Designing a nanobody against a Roadblock/LAMTOR2 domain protein

The target is a Roadblock/LAMTOR2 domain-containing protein from Ochrophyta.

Target sequence: MSGNQANEVDEVIKELKKNKGFHGFVIMNNDGIVIRHEQMEYKTAVHHAYLVLDLCAKAKDHIRQLFEAPENEVESLRLKTSFYEMIISQHGNFTLVVVQMEEAVIPKEAAAEAEEKKAE

Starting nanobody, numbered sequentially along the chain: QVQLVETGGGLVQPGGSLKLSCAASGSSLSDYRNGWYRQAPGKQRELVATMNLDGNTNSEDSVKGRFTISRDNAKNTVYLQMNSLKPEDTAVYYCNASRLSDKNRYYWGQGTQVTVSS

The predicted pose of the binder on its target:
């Protein structure tokens, strides 16, 4: 990345880290090459990159079938599960994937109590 | 795999201080996002303070300025320094370690009770 792009990326990352639920990120190019990653191993970042780019491509294809240009350009995806949220944003030749954790998490204690009740 | 044990809870008067400890075994805490959560009776477990792998910390607005998370890598222990305690801080406090590379996303301790009352 050029010096101006590196500074912009650093500022975005600084803002992301202000989120109490911040858990990590991956930045990749359109060929799936991981540019930067934090709070996960490289192998995990590559796996995220591969799957996320495939998902984005499919989402783009489907939205194009529903709407006409230019209103059919997918710029971001947000996926929420029971425990985390994945925010995917594409800009130019780069894709940013941010993983955030839920602030309220179901305790393992509650899950253990449910298993104990089943055994009774 | 990581095993976590919290200590340092107890009964304290309003305005008092406590320092909670979370000792880890099995892996280095510096390889994980570290956190403190709390759960009051009848409420969901809520985030109190976190430390990212780069050492950056965040805290919940209601405890900002009063609670500080820190880590001693040599002792493999994470701390929560709690100052200016209020009755609403009464809860069971849990420490947590997590990272995206592990299949188990969260490792939890068994918790330590903090009670703030006159």
């Amino acid at each position: 990345m050029s010096g101006n792009q590196a500074n912009e990326v650093d500022e975005v990352i600084k803002e992301l880290k202000k989120n109490k639920g911040f858990h990590g990120f991956v930045i990749m190019n359109n060929d799936g090459i991981v540019i930067r990653h934090e709070q996960m191993e490289y192998k995990t970042a590559v796996h995220h990159a591969y799957l996320v780019l495939d998902l984005c491509a499919k989402a783009k294809d489907h939205i194009r079938q529903l709407f006409e240009a230019p209103e059919n350009e997918v710029e971001s995806l947000r996926l929420k599960t029971s425990f985390y949220e994945m925010i995917i944003s594409q800009h130019g030749n780069f894709t940013l994937v941010v993983v955030q954790m839920e602030e309220a998490v179901i305790p393992k204690e509650a899950a253990a109590e449910a298993e104990e009740k089943k055994a009774e | 795999q990581v095993q976590l044990v919290e200590t340092g809870g107890g009964l304290v008067q309003p305005g008092g201080s406590l320092k909670l400890s979370c000792a880890a075994s099995g892996s280095s805490l510096s390889d994980y996002r570290n956190g403190w959560y709390r759960q009051a009776p009848g409420k969901q477990r809520e985030l109190v303070a976190t430390m990212n792998l780069d050492g950056n910390t965040n805290s919940e607005d209601s405890v900002k300025g009063r609670f500080t998370i820190s880590r001693d890598n040599a002792k493999n222990t994470v701390y929560l320094q709690m100052n200016s305690l209020k009755p609403e801080d009464t809860a069971v406090y849990y420490c947590n370690a997590s990272r995206l590379s592990d299949k188990n996303r969260y490792y939890w301790g068994q918790g330590t009770q903090v009670t703030v009352s006159s």

All structures and binding outcomes here are computed, not measured.

1. Do Asp54→Ser in CDR2 and Leu100→Ile in CDR3 raise binding? No, they are predicted to lower it. Asp54 forms a salt bridge with target Lys17, which neutral serine cannot do, and Leu100 rests against target His23, Met40 and Val99. The variant has no reliable pose, and the two effects cannot be separated.

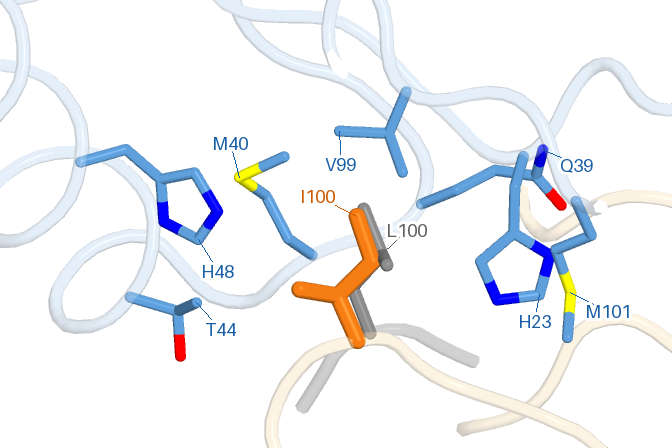
Leu100→Ile near target His23, Met40 and Val99, with the old side chain gray, the new one orange and target residues blue. Only one of the repeated predictions is pictured each time, with dashes for its possible hydrogen bonds; the text follows the consensus of the predictions, so the two can differ.

2. Would Leu53→Phe in CDR2 be worth keeping? No, predicted binding declines. Leu53 lies against target Gln39 and hydrogen-bonds to it through the binder's backbone. Phenylalanine yields no convincing pose, perhaps because its ring is too bulky here.

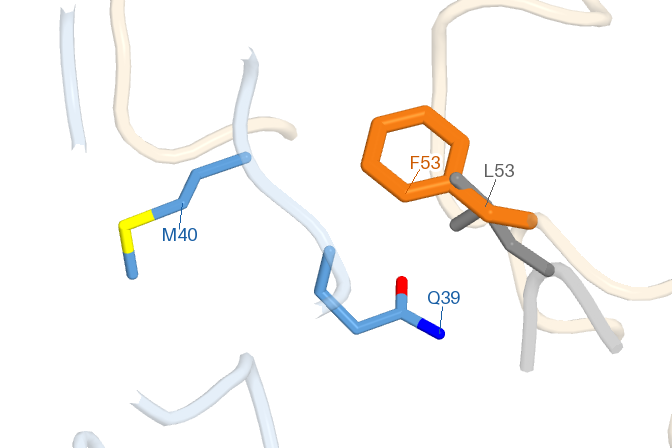
Leu53→Phe beside target Gln39 and Met40.

3. How would binding shift with Leu53→Ser and, in CDR3, Asn104→Val? It is predicted to strengthen, so the pair enters the parent sequence, the best design so far. Ser53 keeps both contacts with target Gln39, while Val104 grazes target His23 and Met101, where asparagine had no steady partner. As the pose shifts, binder Leu100 leaves His23 but gains backbone-to-backbone hydrogen bonds with target Gln39 and Glu41. These may explain the gain, though neither mutation can claim it alone.

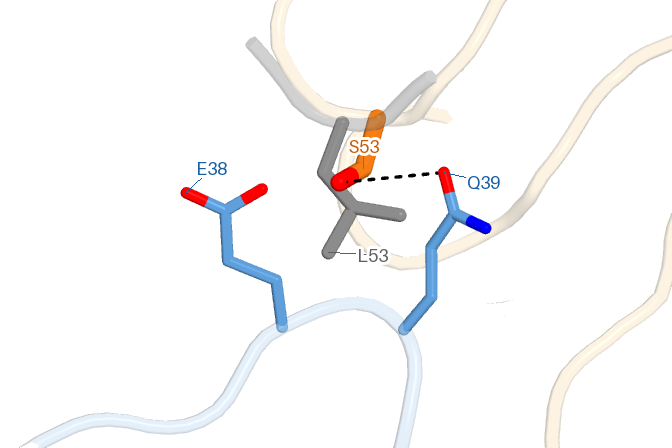
Leu53→Ser beside target Glu38 and Gln39.

4. Could Arg33→Leu in CDR1 give a tighter hold? No, the modelled hold stays similar, and Arg33 remains. Leucine gives up a hydrogen bond to the target's Lys20 backbone and a salt bridge with its Glu103, only brushing Phe22, His23 and Gln39. New contacts elsewhere, including a hydrogen bond from binder Ser53 to target Glu38, may compensate.

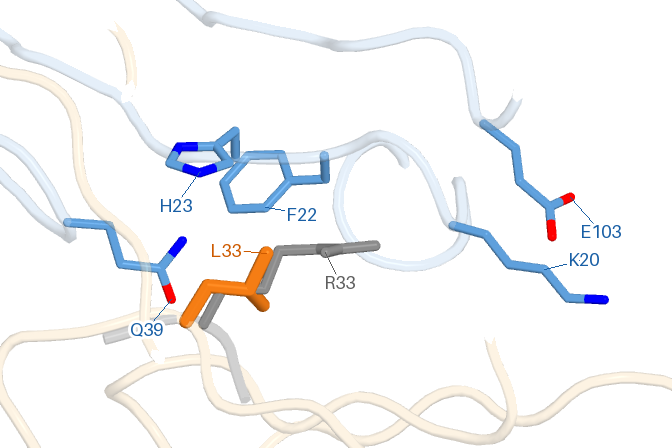
Arg33→Leu among target Lys20, Phe22, His23, Gln39 and Glu103.

5. Do Ser53→Tyr and, in CDR3, Ser101→Thr raise binding? No, predicted binding falls sharply. The parent's Ser53 sits against target Gln39, while Ser101 touches target Glu41 and bonds to Thr44 through its own backbone. No dependable pose emerges. A second aromatic setback at 53 suggests crowding, although threonine may contribute.

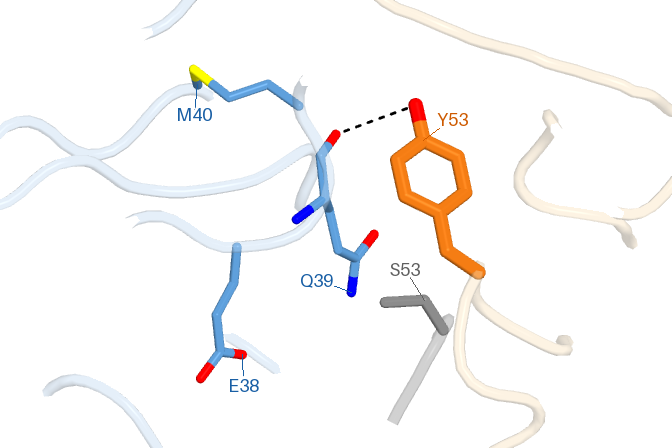
Ser53→Tyr near target Glu38, Gln39 and Met40.

6. If Ser98→Ile and Leu100→Ile were adopted in CDR3, would they be worth keeping? No, computed binding declines steeply. Ser98 only skims target His23, beside the stretch where Leu100 pairs with the target's backbone. A bulkier residue at 98 might disturb that pairing, but without a credible pose the cause stays open.

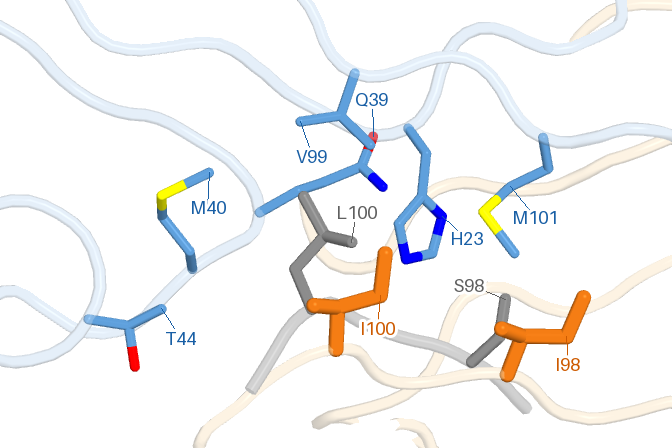
Ser98→Ile and Leu100→Ile near target His23, Met40 and Val99.

7. How would binding shift with Ser53→Gly and Val104→Ile? It is predicted to stay about level, so neither is kept. Glycine loses the side-chain contact with target Gln39 but preserves the backbone hydrogen bond, while isoleucine presses more fully on target His23 and Met101. The effects may cancel, or both may be small.

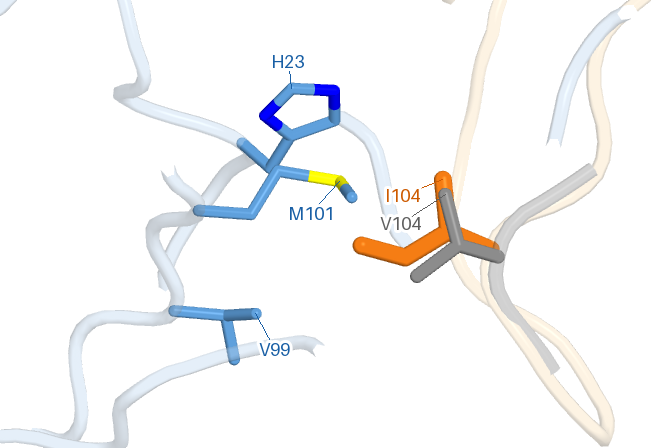
Val104→Ile near target His23, Val99 and Met101.

8. Could Arg99→Pro and Val104→Leu, both in CDR3, tighten the hold? No, the predicted hold is much looser, with no trustworthy pose. Proline removes Arg99's salt bridge with target Glu41 and constrains the backbone next to binder Leu100's hydrogen bonds. Leucine also alters the light contact with target His23 and Met101, so either could be responsible.

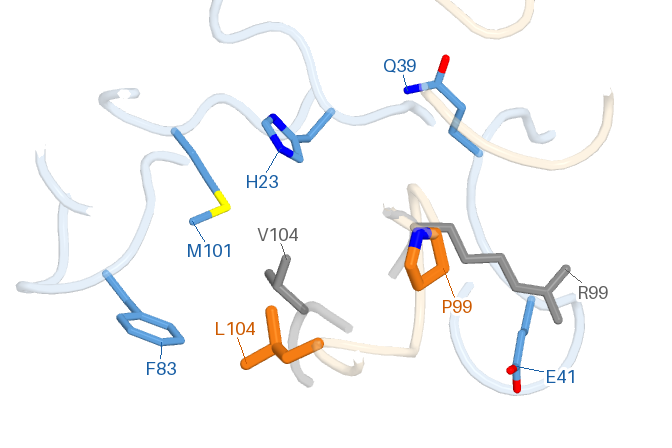
Arg99→Pro and Val104→Leu laid onto the parent's pose, near target His23, Gln39, Glu41 and Met101.

9. Do Asn52→Asp in CDR2 and Val104→Gln raise binding? No, modelled binding drops heavily and no clear pose is found. Asn52 nestles against target Phe22 and Gln39, where a negative charge may be costly to bury. Glutamine meanwhile puts a polar group where valine grazes target Met101. Neither is tested alone.

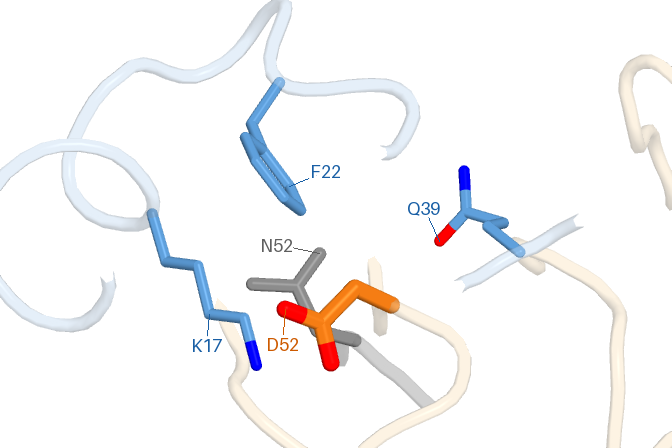
Asn52→Asp near target Lys17, Phe22 and Gln39.

10. Would Leu100→Asn be worth adopting? No, predicted binding declines. Asparagine retains the backbone pairing with target Gln39 and Glu41, still touches Met40 and gains contact with His23, but it loses Val99. Binder Asn52 and Asn58 also lose contacts. The target's Met40 and Val99 are nonpolar, which probably makes a hydrocarbon side chain the better match.

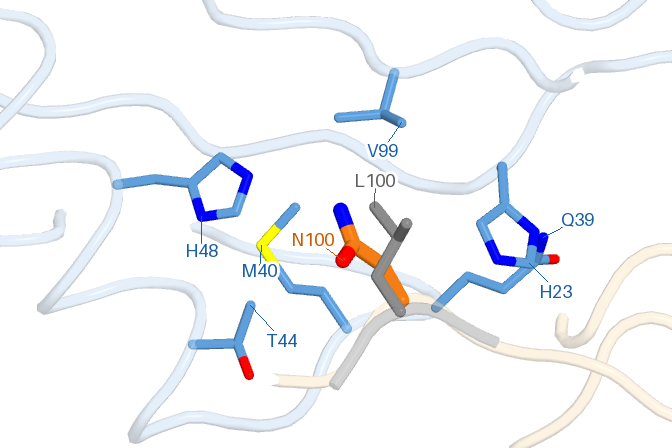
Leu100→Asn near target His23, Gln39, Met40 and Val99.

11. How would binding shift with Asp54→Glu and Val104→Leu? It is expected to weaken greatly, and the variant lacks a reliable pose. Asp54 pairs with target Lys17 but also lies near the like-charged Glu38, so a longer acid could upset that balance. Leu104 has now appeared in two large losses, making it equally suspect.

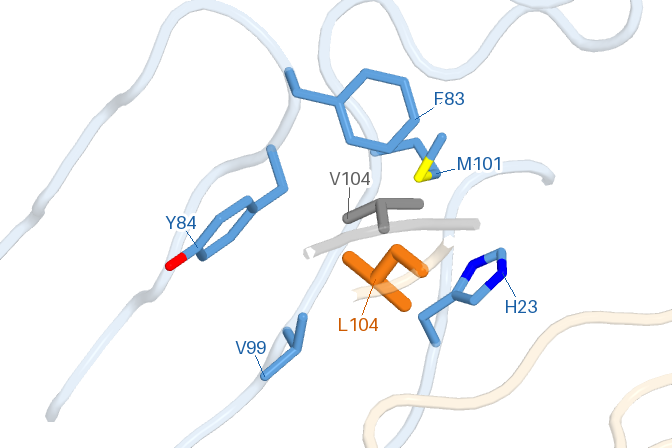
Val104→Leu near target His23, Phe83, Tyr84 and Met101.

12. Could Arg99→Ile give a tighter hold? Yes, the prediction is a tighter hold, and Ile99 joins the parent sequence. Arginine touches only target Glu41, forming a salt bridge, whereas isoleucine lies across Gln39, Met40 and Glu41. Broader packing apparently outweighs the charge pair, and isoleucine's branching near the backbone may also favor an extended chain here.

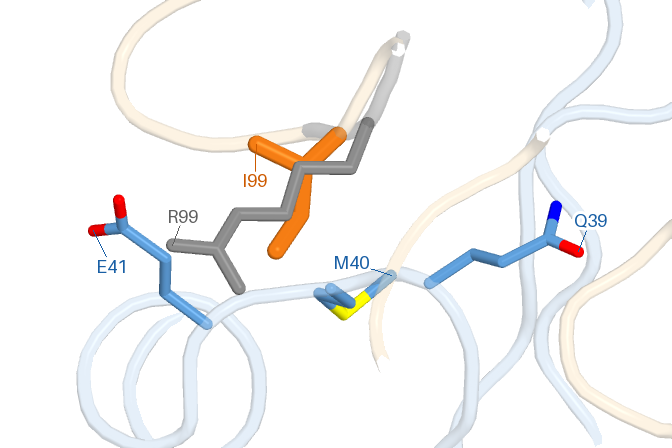
Arg99→Ile beside target Gln39, Met40 and Glu41.

13. Do Ser53→Thr and Ile99→Met raise binding? No, they lower it substantially in the model. Threonine keeps serine's contacts with target Gln39, but methionine reaches only Glu41, giving up Gln39 and Met40. Binder Glu60 also loses its salt bridge with target Lys20. The narrower packing at 99 is a plausible cause, though it is not isolated.

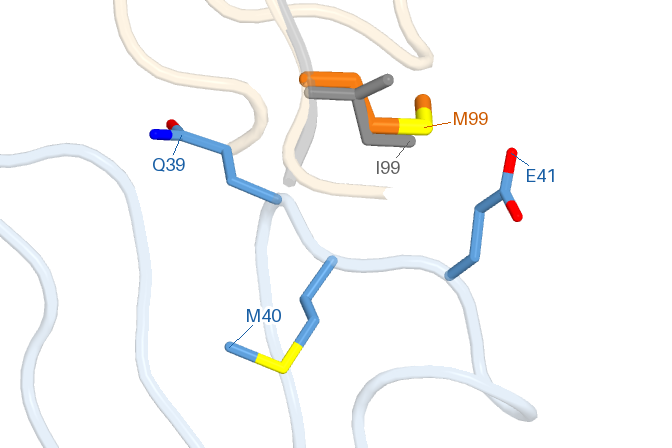
Ile99→Met beside target Gln39, Met40 and Glu41.

14. Would Ser101→Leu and Lys103→Arg in CDR3 be worth keeping? No, computed binding declines. Leucine preserves serine's contacts with target Glu41 and Thr44, and arginine turns a glancing contact with target Glu109 into a salt bridge. Yet binder Arg33 slips off target Gln39, and binder Ile99 off Glu41. The mutated residues' own contacts do not explain the loss.

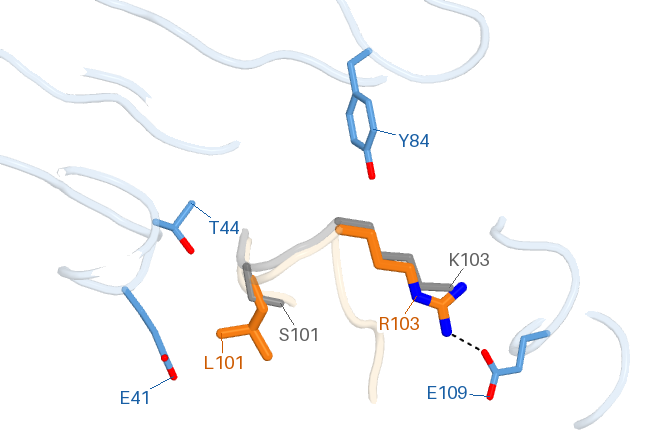
Ser101→Leu and Lys103→Arg near target Glu41, Thr44, Tyr84 and Glu109.

15. How would binding shift with Leu100→Ile and Lys103→Arg? It is predicted to strengthen greatly, and both enter the parent sequence. Ile100 keeps the backbone pairing and the packing on target Met40 and Val99, trading Thr44 for His23 and Gly24. Binder Tyr37 gains contact with target Ile106, and binder Tyr106 with His23. Arg103 has no steady partner, so the contacts point toward isoleucine without proving its role. Both mutations appeared in earlier losses, which suggests that the surrounding sequence matters.

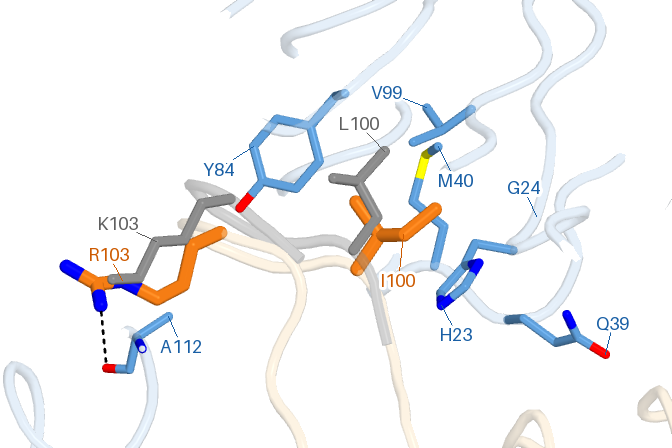
Leu100→Ile and Lys103→Arg near target His23, Gly24, Met40, Tyr84 and Val99.

16. Could Arg33→Gln tighten the hold? No, the modelled hold is looser. In this parent, Arg33 hydrogen-bonds to the backbone of target Lys20 and Phe22 and leans on His23 and Gln39. The shorter glutamine keeps only Phe22 and Gln39. Leucine shed contacts without a clear penalty in step 4, so arginine's value may depend on the parent.

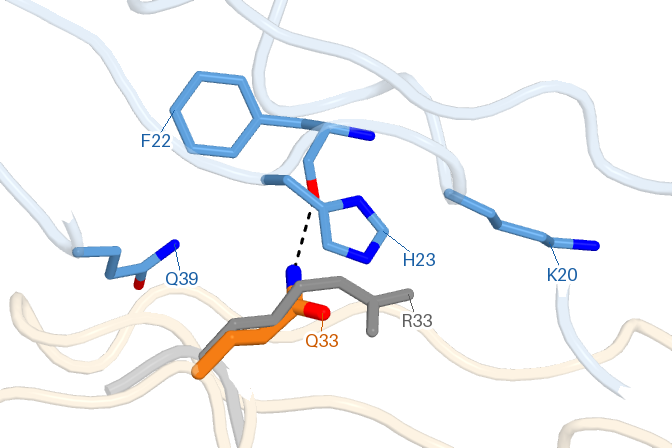
Arg33→Gln near target Lys20, Phe22, His23 and Gln39.

17. Does Val104→Ile raise binding on its own? No, predicted binding is essentially flat, and valine stays. Isoleucine adds target His23 and Tyr84 to valine's contact with Met101, while binder Asn56 loses touch with target Lys17. As in step 7, extra packing here brings no clear benefit.

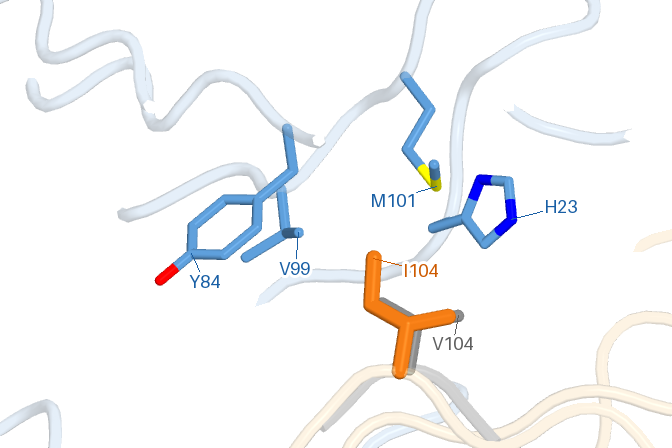
Val104→Ile near target His23, Tyr84, Val99 and Met101.

The best design comes from step 15 and carries Leu53→Ser, Arg99→Ile, Leu100→Ile, Lys103→Arg and Asn104→Val. It has a confidently modelled interface and is predicted to bind far better than the starting nanobody.

Final sequence: QVQLVETGGGLVQPGGSLKLSCAASGSSLSDYRNGWYRQAPGKQRELVATMNSDGNTNSEDSVKGRFTISRDNAKNTVYLQMNSLKPEDTAVYYCNASIISDRVRYYWGQGTQVTVSS

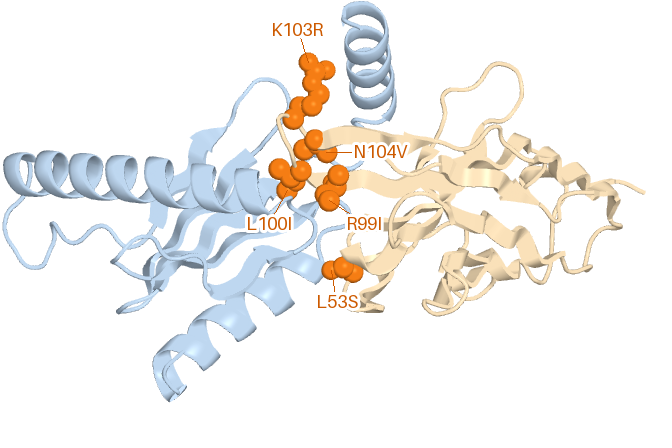
The final complex, with the target pale blue, the binder pale orange and side chains that differ from the start as orange spheres.

For this target, the predictions favor a CDR3 that pairs its backbone with the target's Gln39–Glu41 loop and covers the neighboring surface with branched, nonpolar side chains. Binder Ile99 spans that loop, and Ile100 reaches target His23, Gly24, Met40 and Val99. Valine suffices at binder position 104, against target Met101.

Around this core, the favored contacts are mostly polar. In CDR2, a small residue at 53 and neutral Asn52 meet target Gln39, while Asp54 pairs with target Lys17. Framework Glu60 pairs with target Lys20, and Arg33 in CDR1 bonds to the target's backbone at Lys20 and Phe22.

The predictions argue most directly against phenylalanine at binder position 53, asparagine at 100 and glutamine at 33. Tyrosine at 53, isoleucine at 98, proline or methionine at 99, leucine or glutamine at 104, and the replacements tried at 52, 54 and 101 also warrant caution, though each was tested only alongside another mutation.